# A nanobody against a DUF3168 protein

A tryptophan on a helix, followed closely by a lysine and a pair of alanines, marks the site studied here on a DUF3168 domain-containing protein from Lachnospiraceae. The binder is a nanobody modelled against that helix and the neighbouring loops. All structures and binding effects described here are computed, and none has been measured.

Target sequence: MKTAEQAIHDCLWKYLAAKLPVYESRPMKDVGYPFGDFEDFSTGYLATKGRALPQITVNLNIWDKHEKRSNVSAICSHLMDYARGLEKAYGYEVSLRISDSTFTINEDRTVTPSIWRGMVSLVFDIL

Starting nanobody: ELQLVESGGGLVQAGGSLTVSCAASGFIFDTLWSGWSRQAPGKERELVAGITSDGSTTYADTVKGRFTISRDNAKNTLYLQMNSLKPEDTAMYYCARGVWYGEDTPPKTYWGQGTQVTVSG

Backbone model:
């Protein structure tokens, strides 16, 4: 049986992998663009009236070439829409906490031409 | 258990054409994004063509208009037709597939071992 963290990972992975190459972590080798990778997952707990409910934070990245900023924007935006609509992950009831979920598009100038990084942070409450 | 096997590479004269293919063997639950990358000696790997699960295609600017990606879902085979080949297209060509085996396994991106394309002239 999957943990809640793994369940959310697998849903997000399958969604992204229908659209572009996706990796468990940033590849050590240049694999070409675009691609996505998972950065980290964390499990926290929200204390409520006498119990603690899991809360899963997922950080991932979408990368593309200098001239493809709009593609990064589109993929990140569509991922947010998918996550917002996700109600079940492999038997877990889940809900995206929109107010704590964000994406930011940054230019990485450590290479020439520069590349774009969509940094996506998603927070899911486990119901 | 999944194997991706590229074939069709070889030596071709500049201006010529070549088709490389990538056959998948083993069970695949869902067809996801597929694509081709290449790596020339001393160069970084470059994603040259992709096709999404719904059939939309993308191309690197360096190959647009000359290369065409296609797939045959019934045969689980991915193709790259390369026309008007240049010496700069000399590279090892790798296919990639996102693969889903079902709920009990993590989904994963697989790469083949590559097929060499050499353009002389």
């Amino acid at each position: 049986m999957k943990t809640a963290e793994q369940a959310i990972h697998d849903c997000l992975w399958k969604y992204l992998a229908a659209k572009l190459p996706v990796y468990e972590s940033r590849p050590m080798k240049d694999v070409g663009y675009p691609f996505g990778d998972f950065e980290d997952f964390s499990t926290g707990y929200l204390a409520t009236k006498g119990r603690a409910l899991p809360q899963i934070t997922v950080n991932l990245n979408i990368w593309d070439k200098h001239e493809k900023r709009s593609n990064v924007s589109a993929i990140c935006s569509h991922l947010m829409d998918y996550a917002r609509g996700l109600e079940k992950a492999y038997g877990y009831e889940v809900s995206l906490r929109i107010s704590d979920s964000t994406f930011t598009i940054n230019e990485d100038r450590t290479v020439t031409p520069s590349i774009w990084r969509g940094m996506v942070s998603l927070v899911f409450d486990i119901l | 258990e999944l194997q991706l096997v590229e074939s069709g590479g070889g030596l071709v004269q500049a201006g010529g054409s070549l088709t490389v293919s990538c056959a998948a063997s083993g069970f695949i639950f869902d067809t996801l994004w597929s694509g081709w990358s290449r790596q020339a000696p001393g160069k970084e790997r470059e994603l040259v063509a992709g096709i999404t699960s719904d059939g939309s295609t993308t191309y690197a600017d360096t190959v647009k208009g000359r290369f065409t990606i296609s797939r045959d879902n019934a045969k689980n085979t991915l193709y790259l037709q390369m026309n008007s080949l240049k010496p700069e297209d000399t590279a090892m060509y790798y296919c990639a597939r996102g693969v889903w085996y079902g709920e009990d396994t993590p989904p994963k991106t697989y790469w083949g071992q590559g097929t060499q394309v050499t353009v002389s002239g």

Residues are numbered sequentially along each chain, without an antibody numbering scheme. Each step makes substitutions in the template, the best design so far, and is compared with it. CDR1, CDR2 and CDR3 are the nanobody's variable loops, and the framework is the scaffold that carries them.

## CDR1 and the target helix

What does reversing a CDR1 charge with D30R do? The variant ranks far worse. In the template, binder Asp30 forms a salt bridge with target Lys14. Arginine would put a positive charge beside that lysine, so repulsion is a plausible cause, although the variant has no reliable pose to confirm it.

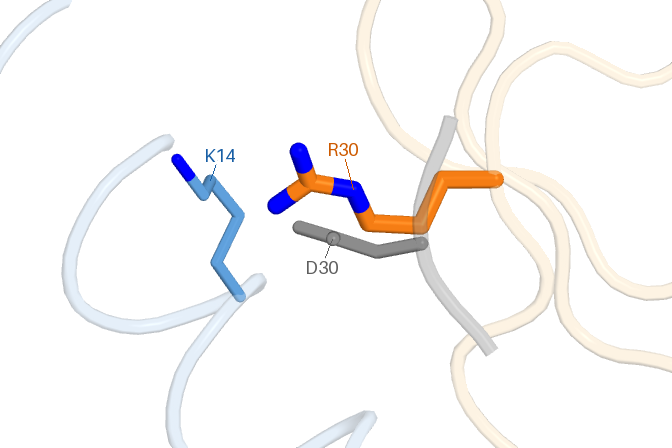
D30R beside target Lys14, with the old side chain gray, the new one orange and target residues blue, as in all close-ups. These views use one predicted model apiece and draw its polar contacts as dashes; some don't hold up in repeat predictions, and the text doesn't count them.

How do L32F in CDR1 and K108R in CDR3 fare together? Predicted affinity decreases sharply. Binder Leu32 rests on target Ala17 and Ala18, while binder Lys108 only grazes target Trp13. Alanines let a partner come close to a helix, and a rigid phenyl ring may not fit where leucine does. The new contacts are uncertain, however, and either substitution could be responsible.

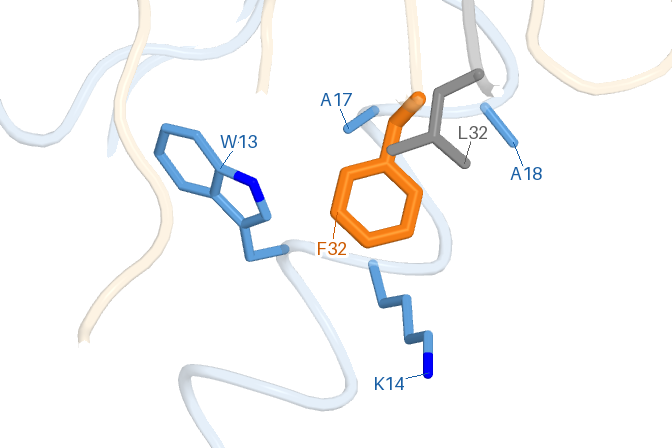
L32F with target Trp13, Lys14, Ala17 and Ala18.

What follows from W33M in CDR1 with S53T in CDR2? This pair scores far below the template and cannot be placed with confidence. Binder Trp33 lies across target Ala18, Lys19, Leu20 and Pro21, with a backbone hydrogen bond to Ala17. Binder Ser53 sits against target Ala18, also bonded backbone to backbone. Methionine probably covers less surface than the broad indole ring, and threonine's extra methyl may crowd a close approach.

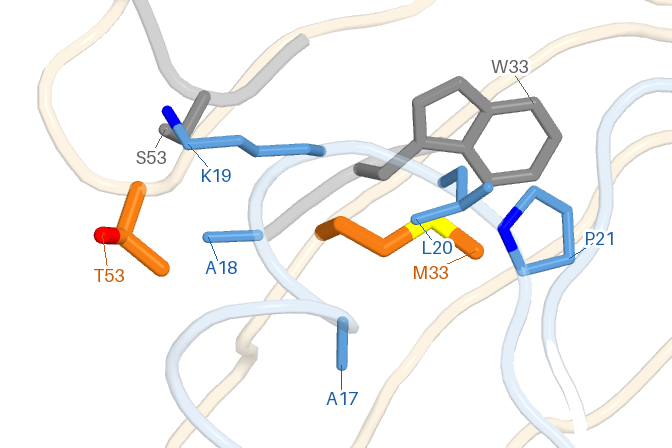
W33M and S53T against the target stretch from Ala17 to Pro21.

## CDR3 and its surroundings

How does P107L in CDR3 compare with the template? It is predicted to bind far worse. Binder Pro107 nestles against target Asp10 and Trp13, whereas leucine's position is unresolved. Proline both restricts the backbone and fits well against aromatic rings, so the substitution may cost loop shape as well as local fit.

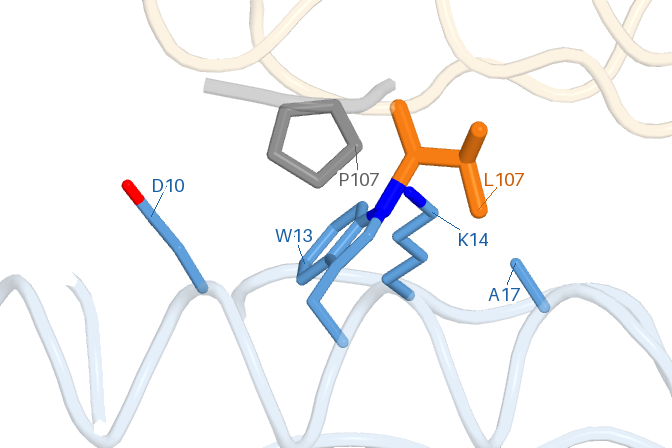
P107L near target Asp10, Trp13, Lys14 and Ala17.

What about T109P, further along CDR3? The design ranks worse. Binder Thr109 forms a hydrogen bond with the backbone of target Val22, and no dependable arrangement emerges for its replacement. Proline removes the hydroxyl, but it also lacks an amide hydrogen and constrains the main chain, which may distort the base of the loop.

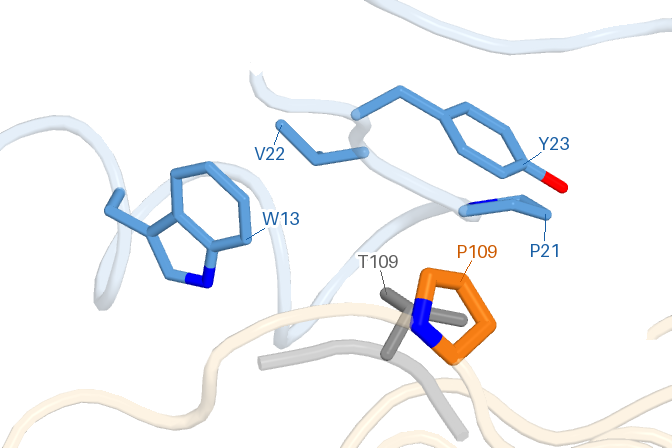
T109P with target Trp13, Pro21, Val22 and Tyr23.

What happens when E103Y puts an aromatic ring in the middle of CDR3? Predicted affinity decreases. Binder Glu103 leans on target Tyr90 and makes a backbone hydrogen bond to target Lys2. A negative charge may suit this lysine-bearing neighbourhood better than a bulky neutral ring, though the variant's geometry is too uncertain to tell.

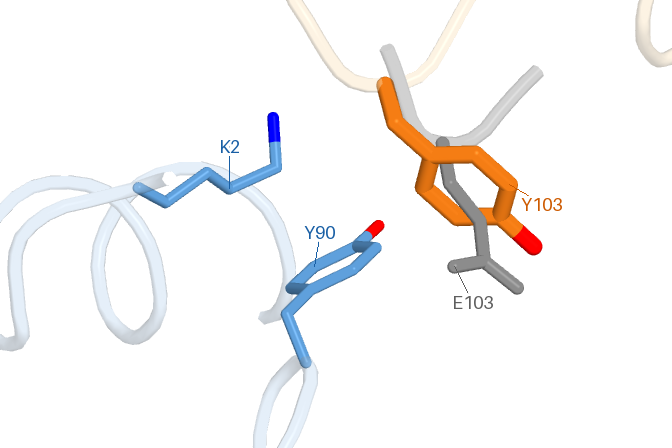
E103Y with target Lys2 and Tyr90.

Where does W33M in CDR1 land when paired with P107K in CDR3? It scores far below the template, with no trustworthy pose. The binder gives up both the indole that covers target Ala18 to Pro21 and the proline that meets target Asp10 and Trp13. Lysine could in principle pair with that aspartate, but any such attraction seems insufficient when two rings become flexible chains.

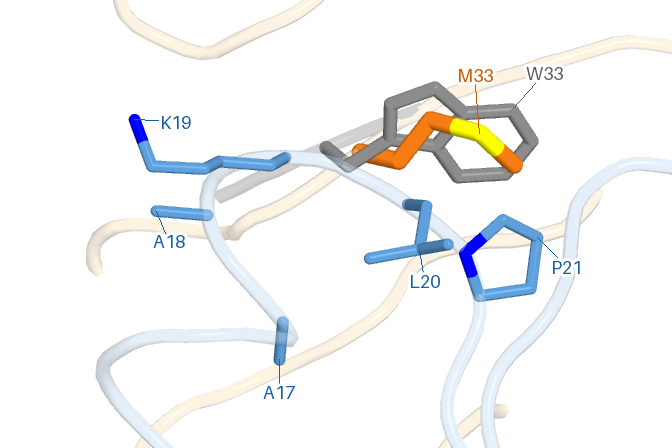
W33M laid onto the template's pose, beside target Ala17 to Pro21.

What is the effect of W100H and K108W, both in CDR3? The variant is predicted to bind much worse. Binder Trp100 lies against target Lys14 and Tyr90, and binder Lys108 is at the very edge of target Trp13. Histidine offers a smaller, more polar ring, while the new tryptophan adds bulk and removes a charge. Without a settled model of the complex, the contacts cannot say which matters.

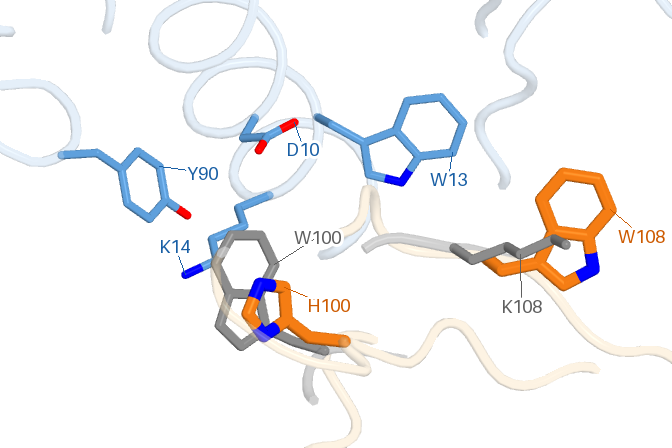
W100H and K108W with target Asp10, Trp13, Lys14 and Tyr90.

How does CDR3 respond to T105D with P107W? The result ranks far worse. Binder Thr105 makes only glancing contact with target Lys2, while binder Pro107 is seated on target Asp10 and Trp13. The variant's own contacts are unclear. Since P107L alone has a similar effect, losing the proline is the likelier cause, but the aspartate may contribute.

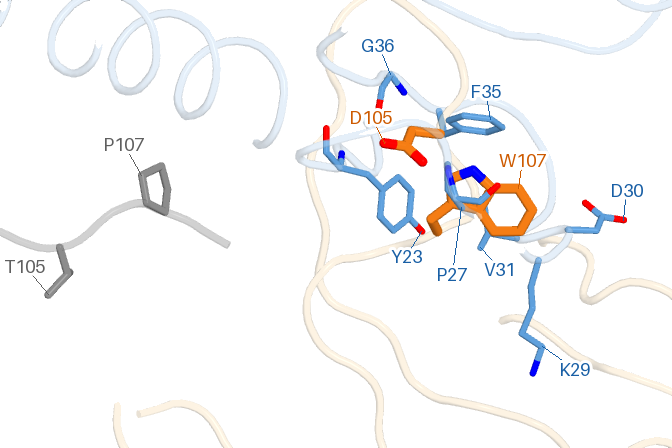
P107W and T105D laid onto the template's pose, with target residues including Tyr23, Pro27, Lys29 and Phe35.

## CDR2 alongside the other loops

What comes of combining D30R in CDR1 with T52S in CDR2? Predicted affinity decreases steeply, and no clear binding mode remains. Binder Thr52 only brushes target Ala18 and Lys19, and serine trims a methyl group from it. The charge reversal beside target Lys14 causes a large drop by itself, so this step says little about the serine.

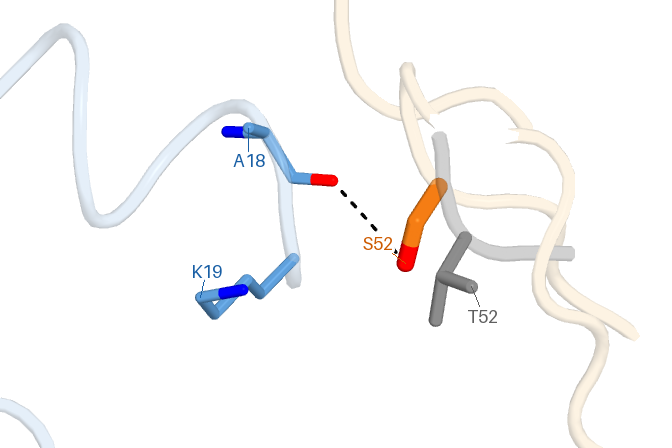
T52S beside target Ala18 and Lys19.

What if CDR3 carries both E103W and P107L? The design scores far below the template, and its placement is uncertain. The binder loses the glutamate near target Lys2 and Tyr90 along with the proline against target Asp10 and Trp13. P107L alone could account for the drop, and the added tryptophan evidently does not make up for it.

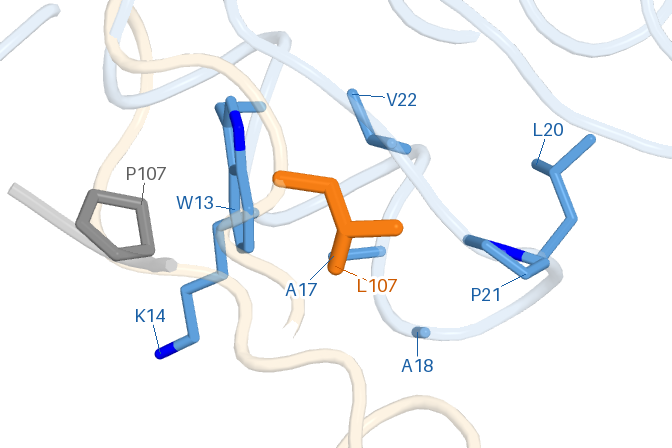
P107L laid onto the template's pose, with target residues including Trp13, Lys14, Ala17 and Pro21.

Do S53A in CDR2 and W100L in CDR3 move the ranking? The pair ranks about the same, so the template is kept. Binder Ala53 preserves serine's contact and backbone hydrogen bond with target Ala18, neither of which needs a hydroxyl. Binder Leu100 still meets target Lys14 but does not reach Tyr90 as tryptophan does. Elsewhere, binder Thr109 gains contact with target Tyr23, and binder Glu103 loses its hydrogen bond to target Lys2. These changes may offset one another.

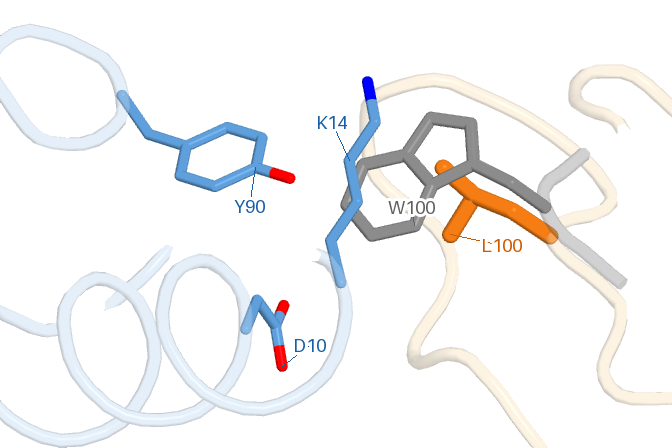
W100L with target Asp10, Lys14 and Tyr90.

What do two phenylalanines, S53F in CDR2 and V99F in CDR3, bring? The variant is predicted to bind far worse. Binder Ser53 lies close enough to target Ala18 for their backbones to bond, while binder Val99 scarcely reaches target Trp13. A large ring at position 53 might force those backbones apart, but the new contacts are unresolved and either ring could be the cause.

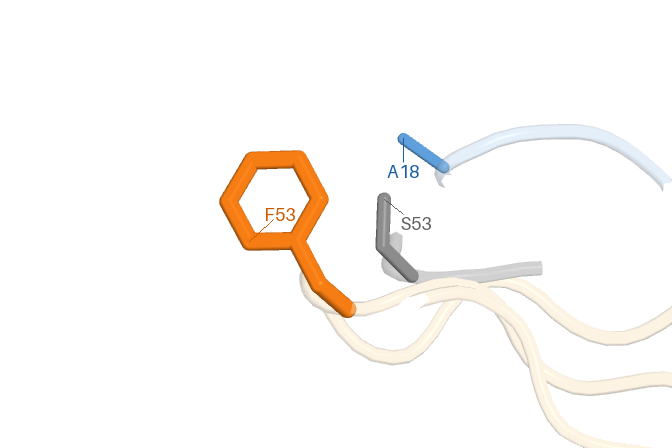
S53F beside target Ala18.

How does exchanging serine and threonine, through S53T in CDR2 and T109S in CDR3, turn out? The design ranks worse. Both positions keep a hydroxyl, so binder Ser109 could in principle retain threonine's hydrogen bond to target Val22. An added methyl may crowd target Ala18, or the missing one may cost nonpolar surface at position 109. The model is too uncertain to separate these ideas.

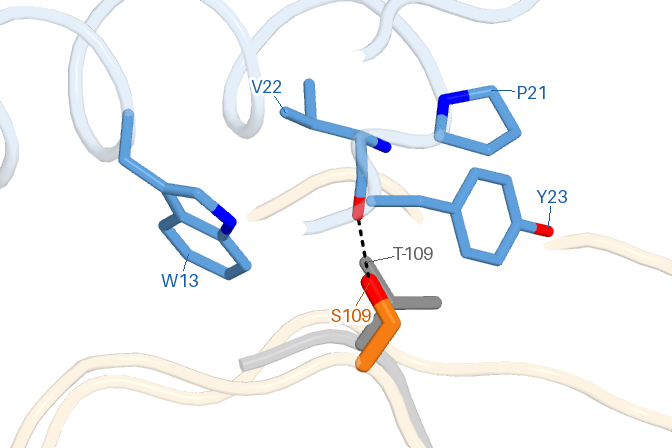
T109S with target Trp13, Pro21, Val22 and Tyr23.

What results when S53A in CDR2 accompanies G102S in CDR3? Predicted affinity increases, and both substitutions enter the template. Binder Ala53 again keeps serine's contacts with target Ala18, while neither glycine nor serine at 102 touches the target consistently. Binder Thr52 now rests on target Lys19 and binder Thr109 on target Tyr23, although framework Leu47 loses target Gly32. Serine may limit the flexibility of CDR3, but neither substitution is tested alone and their direct contacts do not explain the gain.

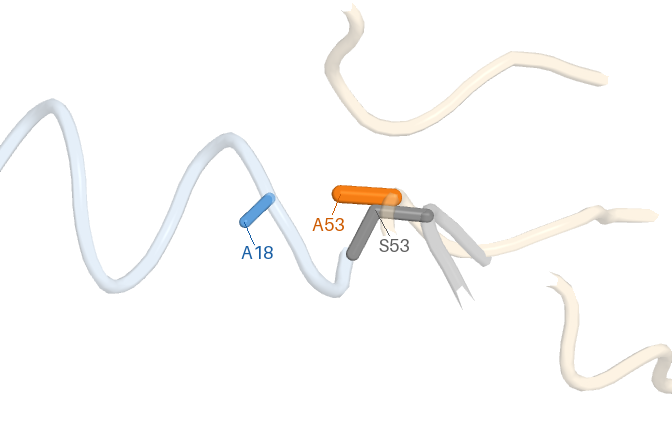
S53A beside target Ala18.

## The target's helix and the loop beyond it

Where do G98S and T109L, at the two ends of CDR3, place the design? It scores far above the template and replaces it. Binder Leu109 gives up threonine's hydrogen bond to target Val22, keeps contact with Tyr23 and extends to Pro21, two rings that plausibly suit a nonpolar side chain. Binder Ser98 just reaches target Ala17, whereas glycine has no lasting contact.

The wider interface also shifts. Binder Asp61 gains a salt bridge with target Lys68, binder Asp104 a backbone hydrogen bond to target Lys2, and binder Pro106 a contact with target Trp13. The salt bridge from binder Asp30 to target Lys14 disappears. Leucine's packing is an attractive explanation, but the credit belongs to the pair.

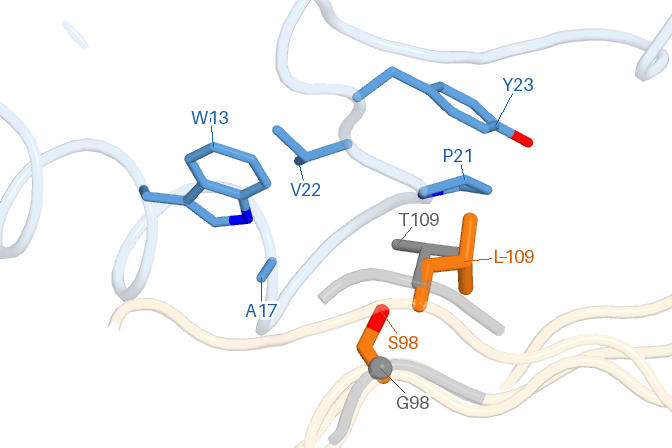
T109L and G98S with target Trp13, Ala17, Pro21, Val22 and Tyr23.

What does W33N in CDR1 do to this template? The variant ranks far worse and has no well-defined position on the target. Binder Trp33 covers target Lys19, Leu20 and Pro21 while its backbone bonds to Ala17. Small, polar asparagine probably cannot replace that surface. This single substitution supports what the two W33M combinations suggest: the large ring matters here.

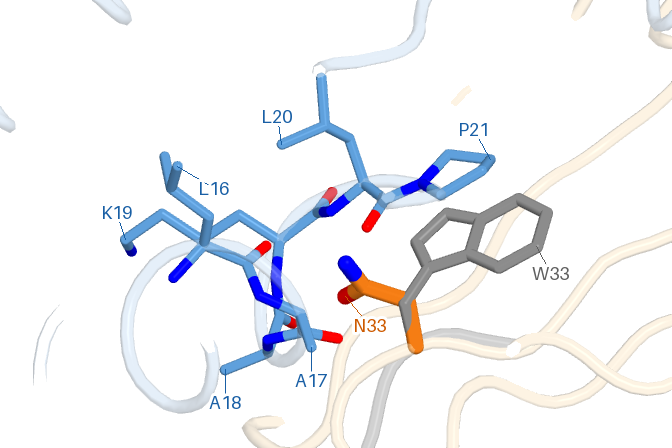
W33N laid onto the template's pose, beside target Leu16 to Pro21.

How does W100L in CDR3 behave by itself? It is predicted to bind better and becomes the template. At this point binder Trp100 lies only against target Lys14, a contact that leucine keeps, and binder Glu103 gains a backbone hydrogen bond to the same lysine. The smaller side chain may let the loop settle closer. Paired with S53A in the starting design, W100L leaves the ranking unchanged, so its value seems to depend on its surroundings.

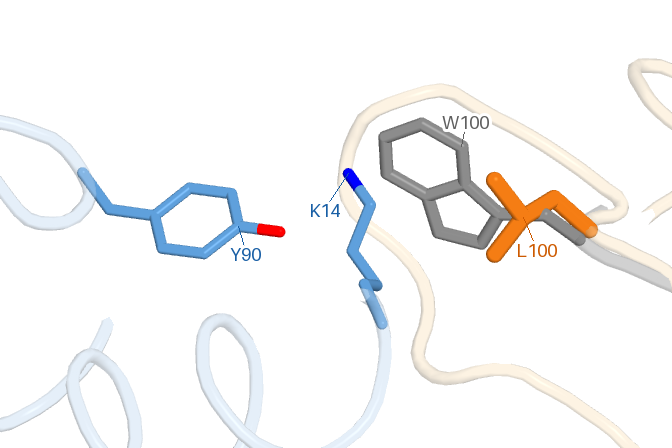
W100L with target Lys14 and Tyr90.

## The whole interface

The best design carries S53A, G98S, W100L, G102S and T109L. It ranks far better than the starting nanobody, and its interface is modelled with confidence.

Final nanobody: ELQLVESGGGLVQAGGSLTVSCAASGFIFDTLWSGWSRQAPGKERELVAGITADGSTTYADTVKGRFTISRDNAKNTLYLQMNSLKPEDTAMYYCARSVLYSEDTPPKLYWGQGTQVTVSG

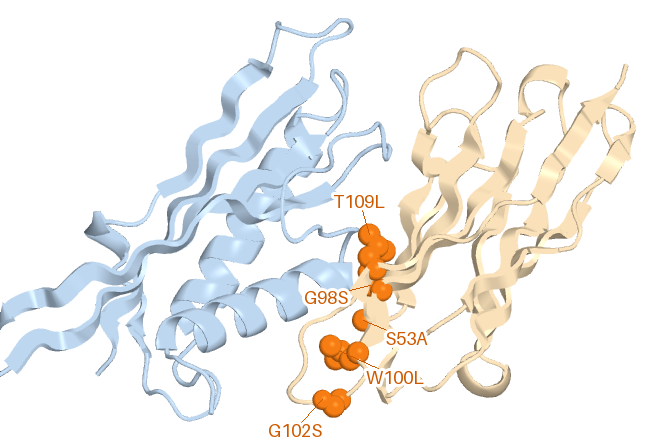
The final complex, with the target pale blue, the binder pale orange and the side chains that differ from the start as orange spheres.

The predictions favor a binder that covers the target helix and the following loop with close-fitting nonpolar side chains. The clearest requirements are binder Trp33 across target Lys19 to Pro21, and binder Pro107 against target Trp13, Lys14 and Ala17. Leucine suits position 100, beside target Lys14. Binder Leu109, on target Pro21 and Tyr23, is favored together with Ser98, as is the small Ala53, against target Ala18, together with Ser102.

Around this core, the modelled binder keeps Leu32 on target Ala17 and the acidic Asp30 and Glu103 near the target's lysines. Its framework contributes too, with Leu47 on target Pro21 and Tyr33, Asp61 paired with target Lys68, and Trp111 hydrogen-bonded to target Tyr23.

In the binder, the predictions argue against replacing Trp33 or Pro107, and against arginine at 30, an aromatic ring at 103 or proline at 109. Added bulk at 32, 53, 99 or 108 also looks unfavorable, though that evidence comes only from paired substitutions.